Side-chain swaps in a minibinder against Saccharothrix Immunity protein 35

The starting design is a 65-residue minibinder that lays a strand and a helix against Immunity protein 35 of a polymorphic toxin system from Saccharothrix, possibly a single domain of that protein. All structures and binding effects described here are computed, and none are measured.

Target sequence: MTATLADEVPEPGGSTSFAEAEFEALIQGILKEDPPRLFAIVEEYGEREDAHVGAWGLAFSDHAEVITTEGTLRVGTQSADSALRFFKAPNITPRVVWADGLDDTWSGVTR

Starting binder sequence: NNFSVSVDMEREELRALIRAVRRYLERGKGNEEEFFEEAREVFKGFNGVSERELRILIKILKALL

Predicted structure:
């Protein structure tokens, strides 16, 4: 009696473990389902006189998490834009800058 | 309209700041910058929260209260 139930499973049973390459592909697929978007809150001083990053954040589908660059203060908001009001100050205009796919020509800072 | 805040600040100091913000709001009118300067003096030398972060925290607390 030959064991004809053994088919050509390319890797060990998926219920217990994965081959390394298969597991890496699974992980990559999970990351692509609904990744958060990386952004900065950039504080513009005056009218285009200077700028500094005031905070970094992750925008999920239904909320955002923002951390000041000092690292002491964290704010959870409904969106990246809804966090901006907290960063307003005299002579400072905050804005959201998406950094999850930095333009490879950001070196358009050609000065 | 829902938001949250977390700050690395001593509990009693945060409670004092919250009370101060609440009193400021109860006045019904006030100069936010003057309030910030008052708050800064009360909390000077305070526990790692920067002046910039204190201003942000005050704005958040005003929205929560």
């Amino acid at each position: 009696m030959t064991a004809t139930l053994a088919d050509e499973v390319p890797e060990p049973g998926g219920s217990t473990s994965f081959a390394e390459a298969e597991f890496e592909a699974l992980i990559q697929g999970i990351l692509k389902e609904d990744p958060p978007r990386l952004f900065a809150i950039v504080e513009e001083y005056g009218e285009r006189e200077d700028a500094h990053v005031g905070a970094w954040g992750l925008a999920f589908s239904d909320h955002a998490e923002v951390i000041t660059t000092e690292g002491t203060l964290r704010v959870g908001t409904q969106s990246a834009d809804s966090a901006l009001r907290f960063f307003k100050a005299p002579n400072i205009t905050p804005r959201v800058v998406w950094a999850d796919g930095l333009d490879d020509t950001w070196s358009g800072v050609t000065r | 309209n829902n938001f949250s805040v977390s700050v690395d600040m001593e509990r009693e100091e945060l409670r004092a700041l919250i009370r101060a913000v609440r009193r400021y709001l109860e006045r019904g009118k006030g100069n936010e910058e003057e309030f910030f300067e008052e708050a800064r003096e009360v909390f000077k030398g305070f526990n790692g929260v920067s002046e910039r972060e204190l201003r942000i925290l005050i704005k958040i607390l005003k929205a929560l209260l």

The binder's first strand pairs with a target strand, with backbone hydrogen bonds from S4, S6 and D8 to target G76, R74 and T72. Its third helix begins with R52 and E53 in a polar patch around target E43 and T68 to T72, then sets I56, L57 and I60 against a hydrophobic surface that includes target L73 and F86. Swaps always name binder residues. Each design is built from and compared with the reference, the best design so far.

The first design is N2Q+R55W+A63L. N2 grazes target G76 to Q78, R55 rests on target A89, and A63 just reaches target F86. The set is predicted to be harmful. W55 adds contact with target P90 and the K88 backbone, and L63 covers target R85 and F86, but binder R52 loses its hydrogen bond to target T69. Added contact at the rim may not repay a disturbed polar patch.

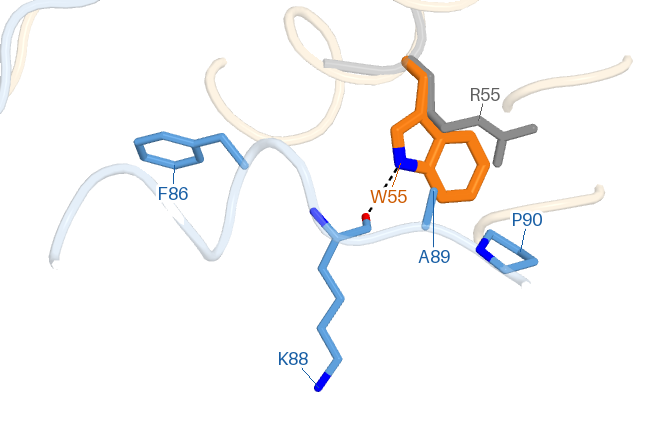
R55W near target F86, K88, A89 and P90, with the old side chain gray, the new one orange and target residues blue. In every panel, a dashed line is a polar contact in that particular model; the description keeps to bonds found in a majority of the models.

In V5Q+D8H+K59I, the original V5 brushes target L73 and R74, D8 pairs with the target T72 backbone, and K59 lies against target F86 and K88. These swaps are predicted to destabilize the complex greatly. The binder cannot be placed reliably, so contacts offer no explanation.

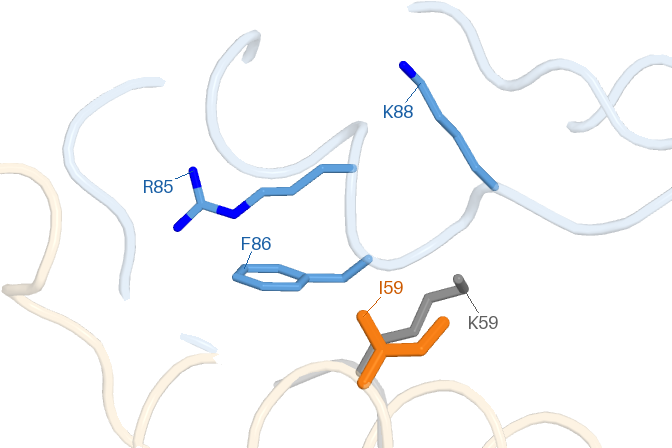
K59I beside target R85, F86 and K88.

E33S+E53K+I56T replaces E33, which touches target P90, E53, which hydrogen-bonds to target T68, T72 and L73, and I56, which nestles among target L73, F86 and F87. The result is predicted to be very harmful, and no dependable binding mode emerges. Reversing a charge within a hydrogen-bond network and making a core contact polar are both plausible causes.

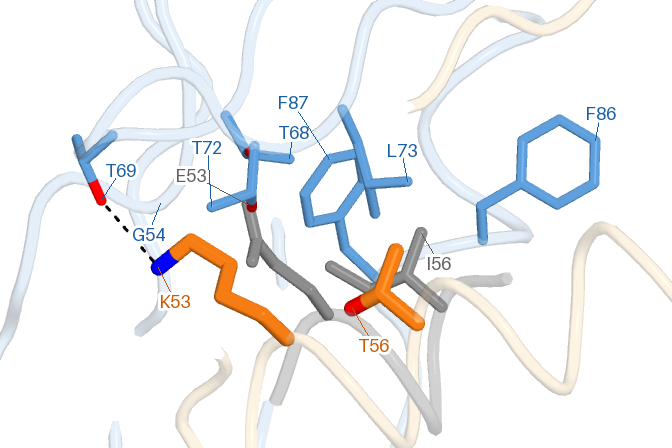
E53K and I56T with target T68, T72, L73, F86 and F87.

S4Y+I56W+A63P alters the strand residue paired with target G76, the isoleucine among target L73, F86 and F87, and the alanine near F86. It is predicted to destabilize the complex severely, leaving the binder's position uncertain. Tryptophan may overfill the site, and proline may disrupt the helix.

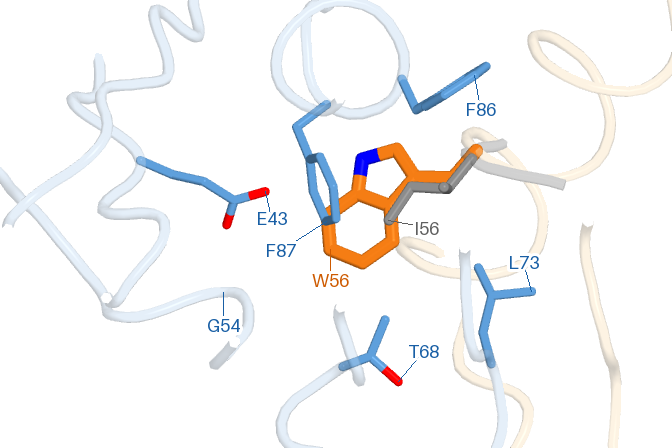
I56W among target T68, L73, F86 and F87.

Next is V5E+S50T+K59Q. V5 lightly meets target L73 and R74, S50 hydrogen-bonds to target E70, and K59 leans on target F86 and K88. The combination is predicted to be strongly harmful. With no trustworthy arrangement the cause is unclear, though a polar side chain at binder position 5 has now twice accompanied a large loss.

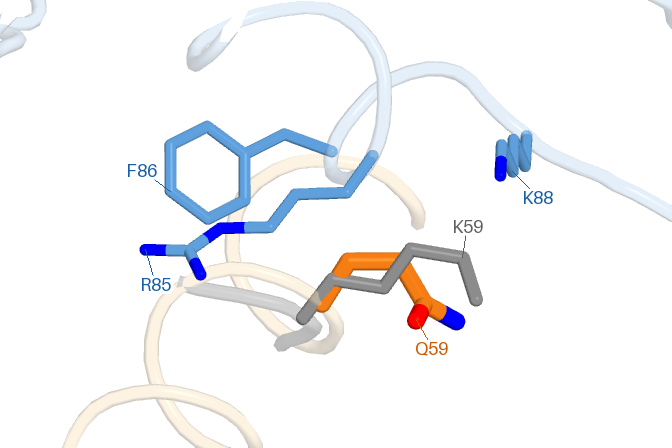
K59Q next to target R85, F86 and K88.

In S6E+D8N+V42A, S6 and D8 pair with the backbone of target R74 and T72, while V42 has no lasting target contact. The swaps are predicted to be harmless, and the reference stays. E6 and N8 keep the pairing, probably because main-chain hydrogen bonds can accommodate different side chains.

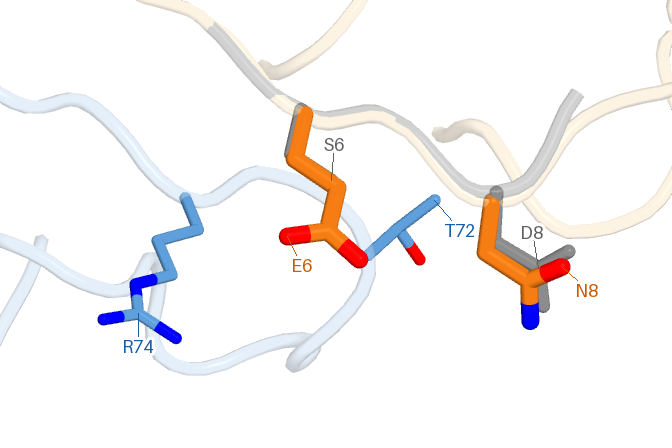
S6E and D8N opposite target T72 and R74.

V5Y+K59I+A63E revisits V5, at the edge of target L73 and R74, K59, against target F86 and K88, and A63, just within reach of F86. This design is predicted to stabilize the complex and becomes the reference, carrying all three swaps forward. E63 forms a salt bridge with target R85 and contacts F86, I59 keeps F86 but leaves K88, and Y5 makes only light contact. The new charge pair is a likely contributor, though no swap is isolated. K59I evidently need not cause the loss seen with V5Q+D8H+K59I.

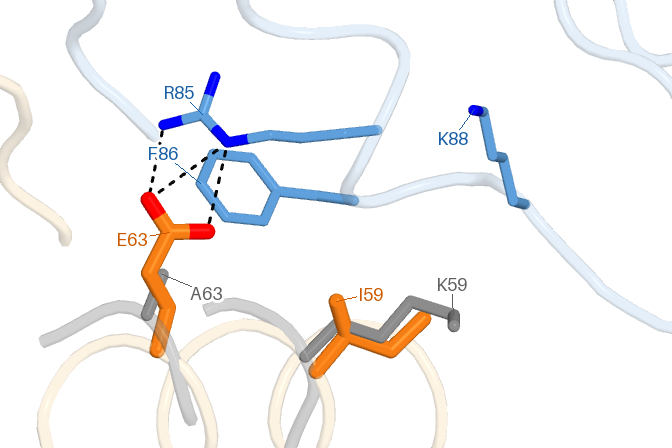
K59I and A63E with target R85, F86 and K88.

N2S+V49I+E53K changes N2, now against target Q78, V49, which skims target T72, and E53, bonded to target T68, T72 and L73. It is predicted to be very harmful. K53 makes none of those hydrogen bonds, and neighboring binder residues G48, S50 and R52 also lose contacts. Lysine might seem a better match for nearby target E70, but its side chain cannot accept hydrogen bonds, which probably matters more here.

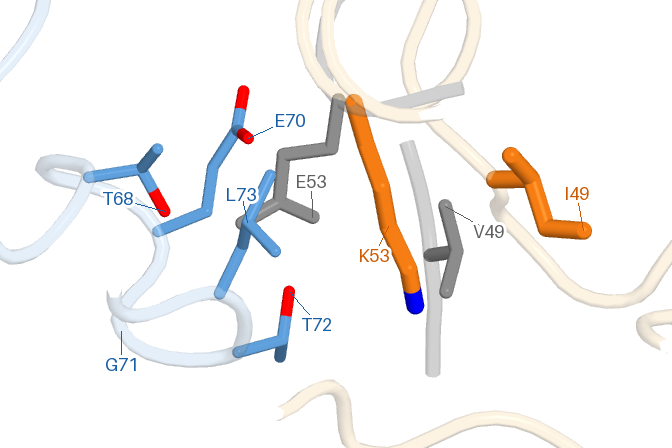
E53K and V49I near target T68, E70, T72 and L73.

In L57H+I59L+E63I, the outgoing L57 grazes target L73, I59 touches target F86, and E63 pairs with target R85. The swaps are predicted to destabilize the complex markedly. H57 meets L73, and L59 and I63 both meet F86, but the salt bridge is gone and binder V7, E33 and G48 lose contacts. The missing charge and a polar ring on a hydrophobic surface could both contribute.

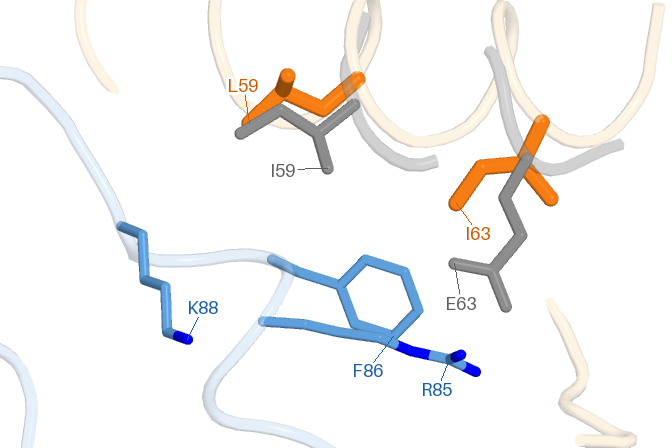
I59L and E63I beside target R85, F86 and K88.

S4R+R52H+L57A replaces S4, paired with target G76, L57, close to target L73, and R52, which forms salt bridges with target E43 and E70 and hydrogen bonds with target G54 and T69. The set is predicted to be highly harmful. R4 keeps the strand pairing and H52 hydrogen-bonds to both glutamates, but the salt bridges and the bonds to G54 and T69 disappear. Histidine, shorter and mostly neutral, seems a poor substitute in this acidic pocket.

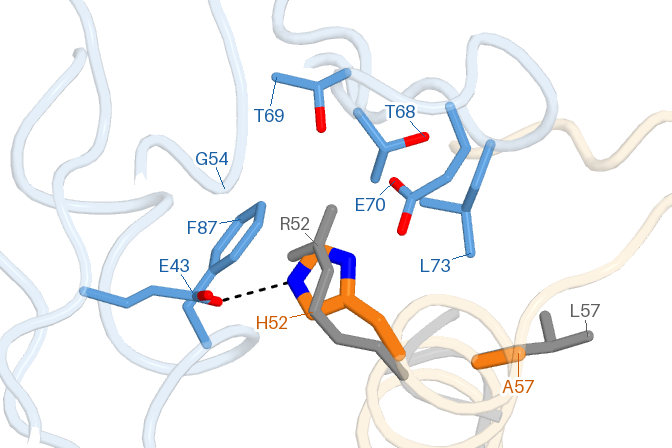
R52H and L57A with target E43, G54, T69, E70 and L73.

Y5W+L57F+I60A involves Y5 and L57, both loosely touching target L73, and I60, seated on target L73 and F86. The complex is predicted to be greatly destabilized. F57 gains closer contact with L73, but W5, A60 and binder V7 all lose it. Moving bulk around may spoil the fit over this leucine.

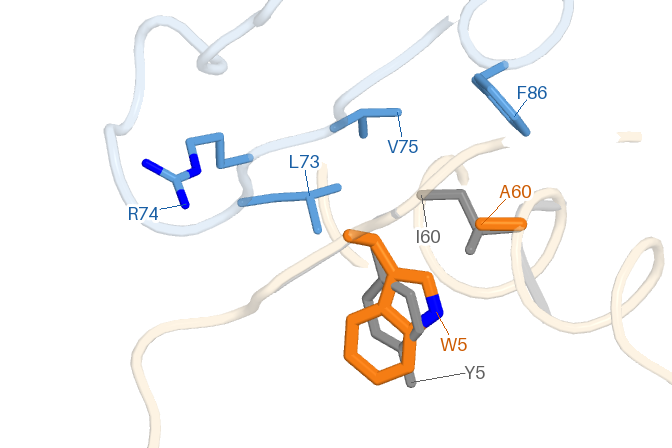
I60A and Y5W near target L73, R74, V75 and F86.

Y5M+I56E+I59E changes the tyrosine skimming target L73 to V75 and two isoleucines that touch target F86. It is predicted to be severely harmful, with no credible placement of the binder. Putting negative charges against a hydrophobic surface is the likely cost, particularly at position 56.

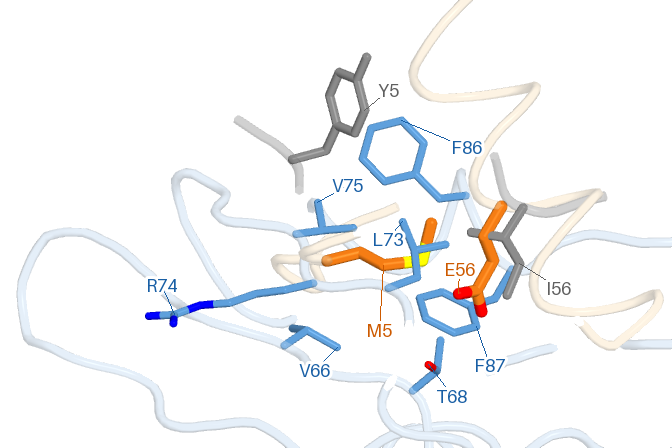
I56E and Y5M, overlaid on the reference pose, with target L73, V75, F86 and F87.

In S6A+I60F+E63I, S6 pairs with target R74, I60 rests on target L73 and F86, and E63 bridges to target R85. Together the swaps are predicted to destabilize the complex substantially. A6 keeps its backbone bond, F60 trades L73 for target V75, and I63 touches R85 without balancing its charge. The lost salt bridge is again a suspect, as is the bulk of phenylalanine.

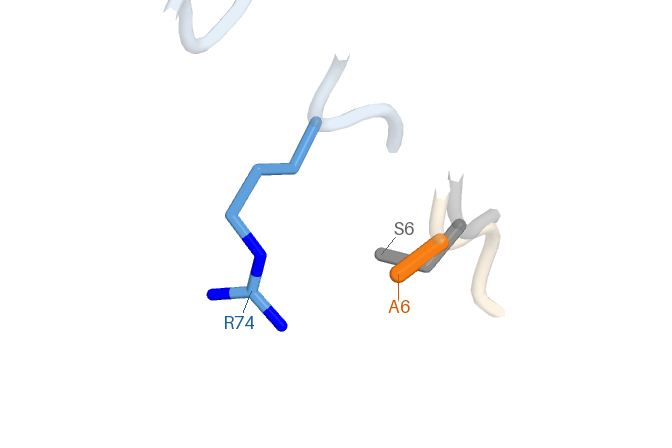
S6A opposite target R74.

S6Y+D8S+I60Q alters the strand partners of target R74 and T72 and the isoleucine on target L73 and F86. This is predicted to be very harmful, and the binding geometry is unresolved. Since positions 6 and 8 tolerate some change, a polar glutamine in the hydrophobic contact is a reasonable guess at the cause.

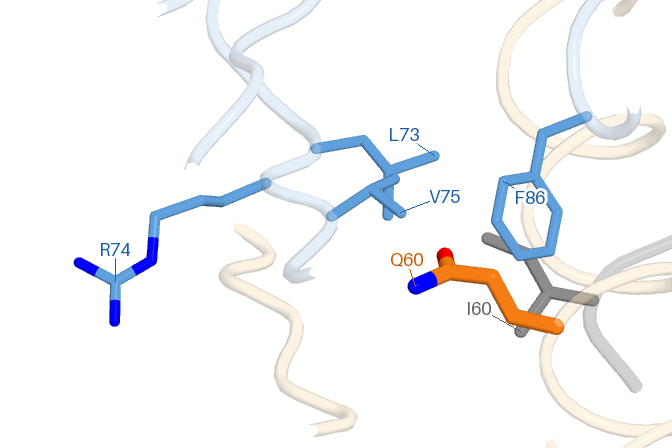
I60Q among target L73, R74, V75 and F86.

V7A+E53K+I60V replaces V7 and I60, both against target L73, and E53, hydrogen-bonded to target T68, T72 and L73. The complex is predicted to be strongly destabilized, and no reliable structure results. Every design containing E53K suffers a large loss, which implicates it, although thinner cover over L73 could add to the damage.

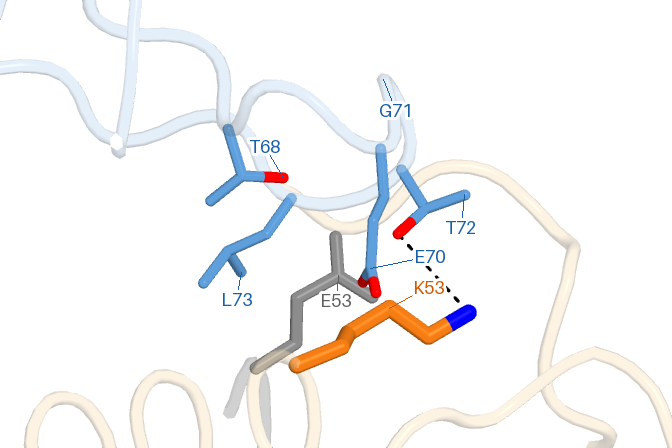
E53K facing target T68, E70, T72 and L73.

D8T+I56V+I60V changes the partner of target T72 and shortens two isoleucines that share target L73 and F86. It is predicted to be harmful, though less so than the preceding design. T8 and V56 keep their partners, but V60 leaves L73 and binder E53 loses its bond to the L73 backbone. Trimming both side chains may leave the core underfilled.

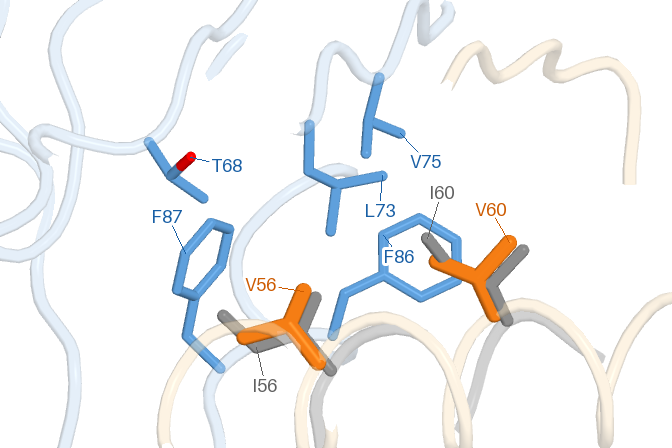
I56V and I60V with target L73, V75, F86 and F87.

In N1S+F3V+I60V, N1 has no persistent target contact, F3 lies on target T77 and F86, and I60 on target L73 and F86. The swaps are predicted to be helpful, and all three pass into the new reference. V3 keeps F86, V60 touches F86 and target V75, and binder S4, Y5 and S6 gain contacts with target R74. Smaller side chains may let the strand settle closer. I60V is thus acceptable in this setting, but its own contribution is unknown.

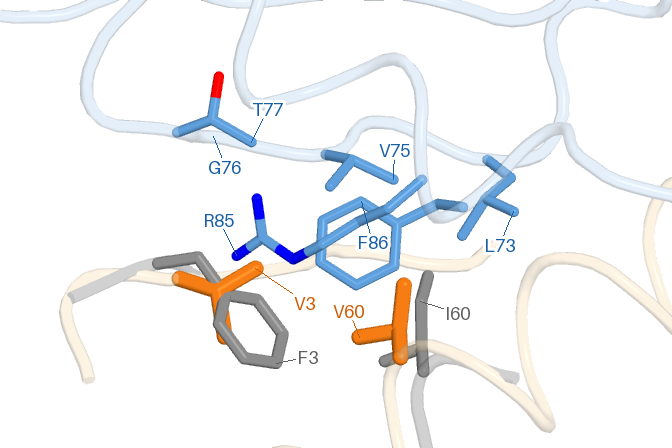
F3V and I60V near target L73, V75, T77 and F86.

V49A+R52K+E63M replaces V49, which grazes target T72, R52, bridging target E43 and E70, and E63, paired with target R85. The design is predicted to destabilize the complex greatly. K52 keeps E70 and the target G54 backbone but loses E43 and T69, while M63 touches R85 without a salt bridge. Lysine apparently cannot match the spread of arginine's hydrogen bonds, though the change at 63 may share the blame.

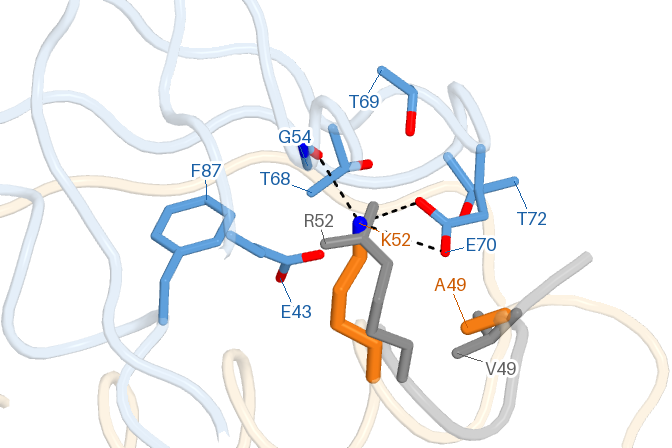
R52K and V49A with target E43, G54, T69, E70 and T72.

The best design overall is the start plus N1S+F3V+V5Y+K59I+I60V+A63E. It is predicted to bind far better than the start, and its interface is modelled with confidence.

Best binder sequence: SNVSYSVDMEREELRALIRAVRRYLERGKGNEEEFFEEAREVFKGFNGVSERELRILIIVLKELL

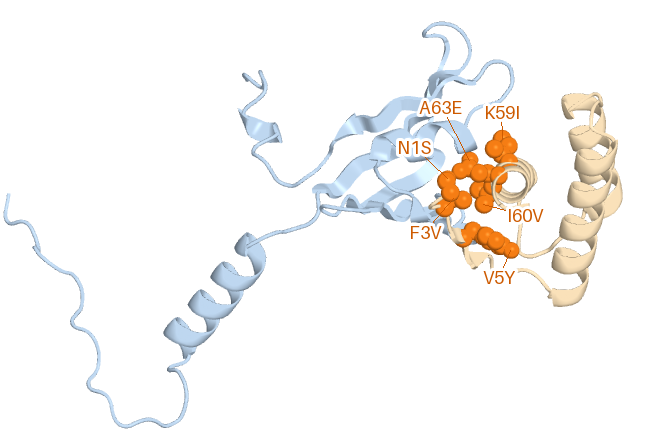
The final complex, with the target pale blue, the binder pale orange and side chains that differ from the start as orange spheres.

Because the swaps come in groups, the preferences at single positions are inferences. The predictions favor a binder strand that pairs through positions 4, 6 and 8 with target G76, R74 and T72, with some side-chain freedom at 6 and 8 and tyrosine at 5. In the polar patch they favor arginine at binder 52, spanning target E43 and E70, and glutamate at 53, accepting hydrogen bonds around target T68 and T72. Over target L73, V75, F86 and F87 they favor medium-sized aliphatic side chains on the binder: V3, V7, I56, L57, I59 and V60. At the helix end they favor binder E63 opposite target R85. The changes that accompany predicted losses, and are best avoided, are lysine at 53, histidine or lysine at 52, a nonpolar replacement for E63, and polar, aromatic or much smaller side chains at 56, 57 and 60.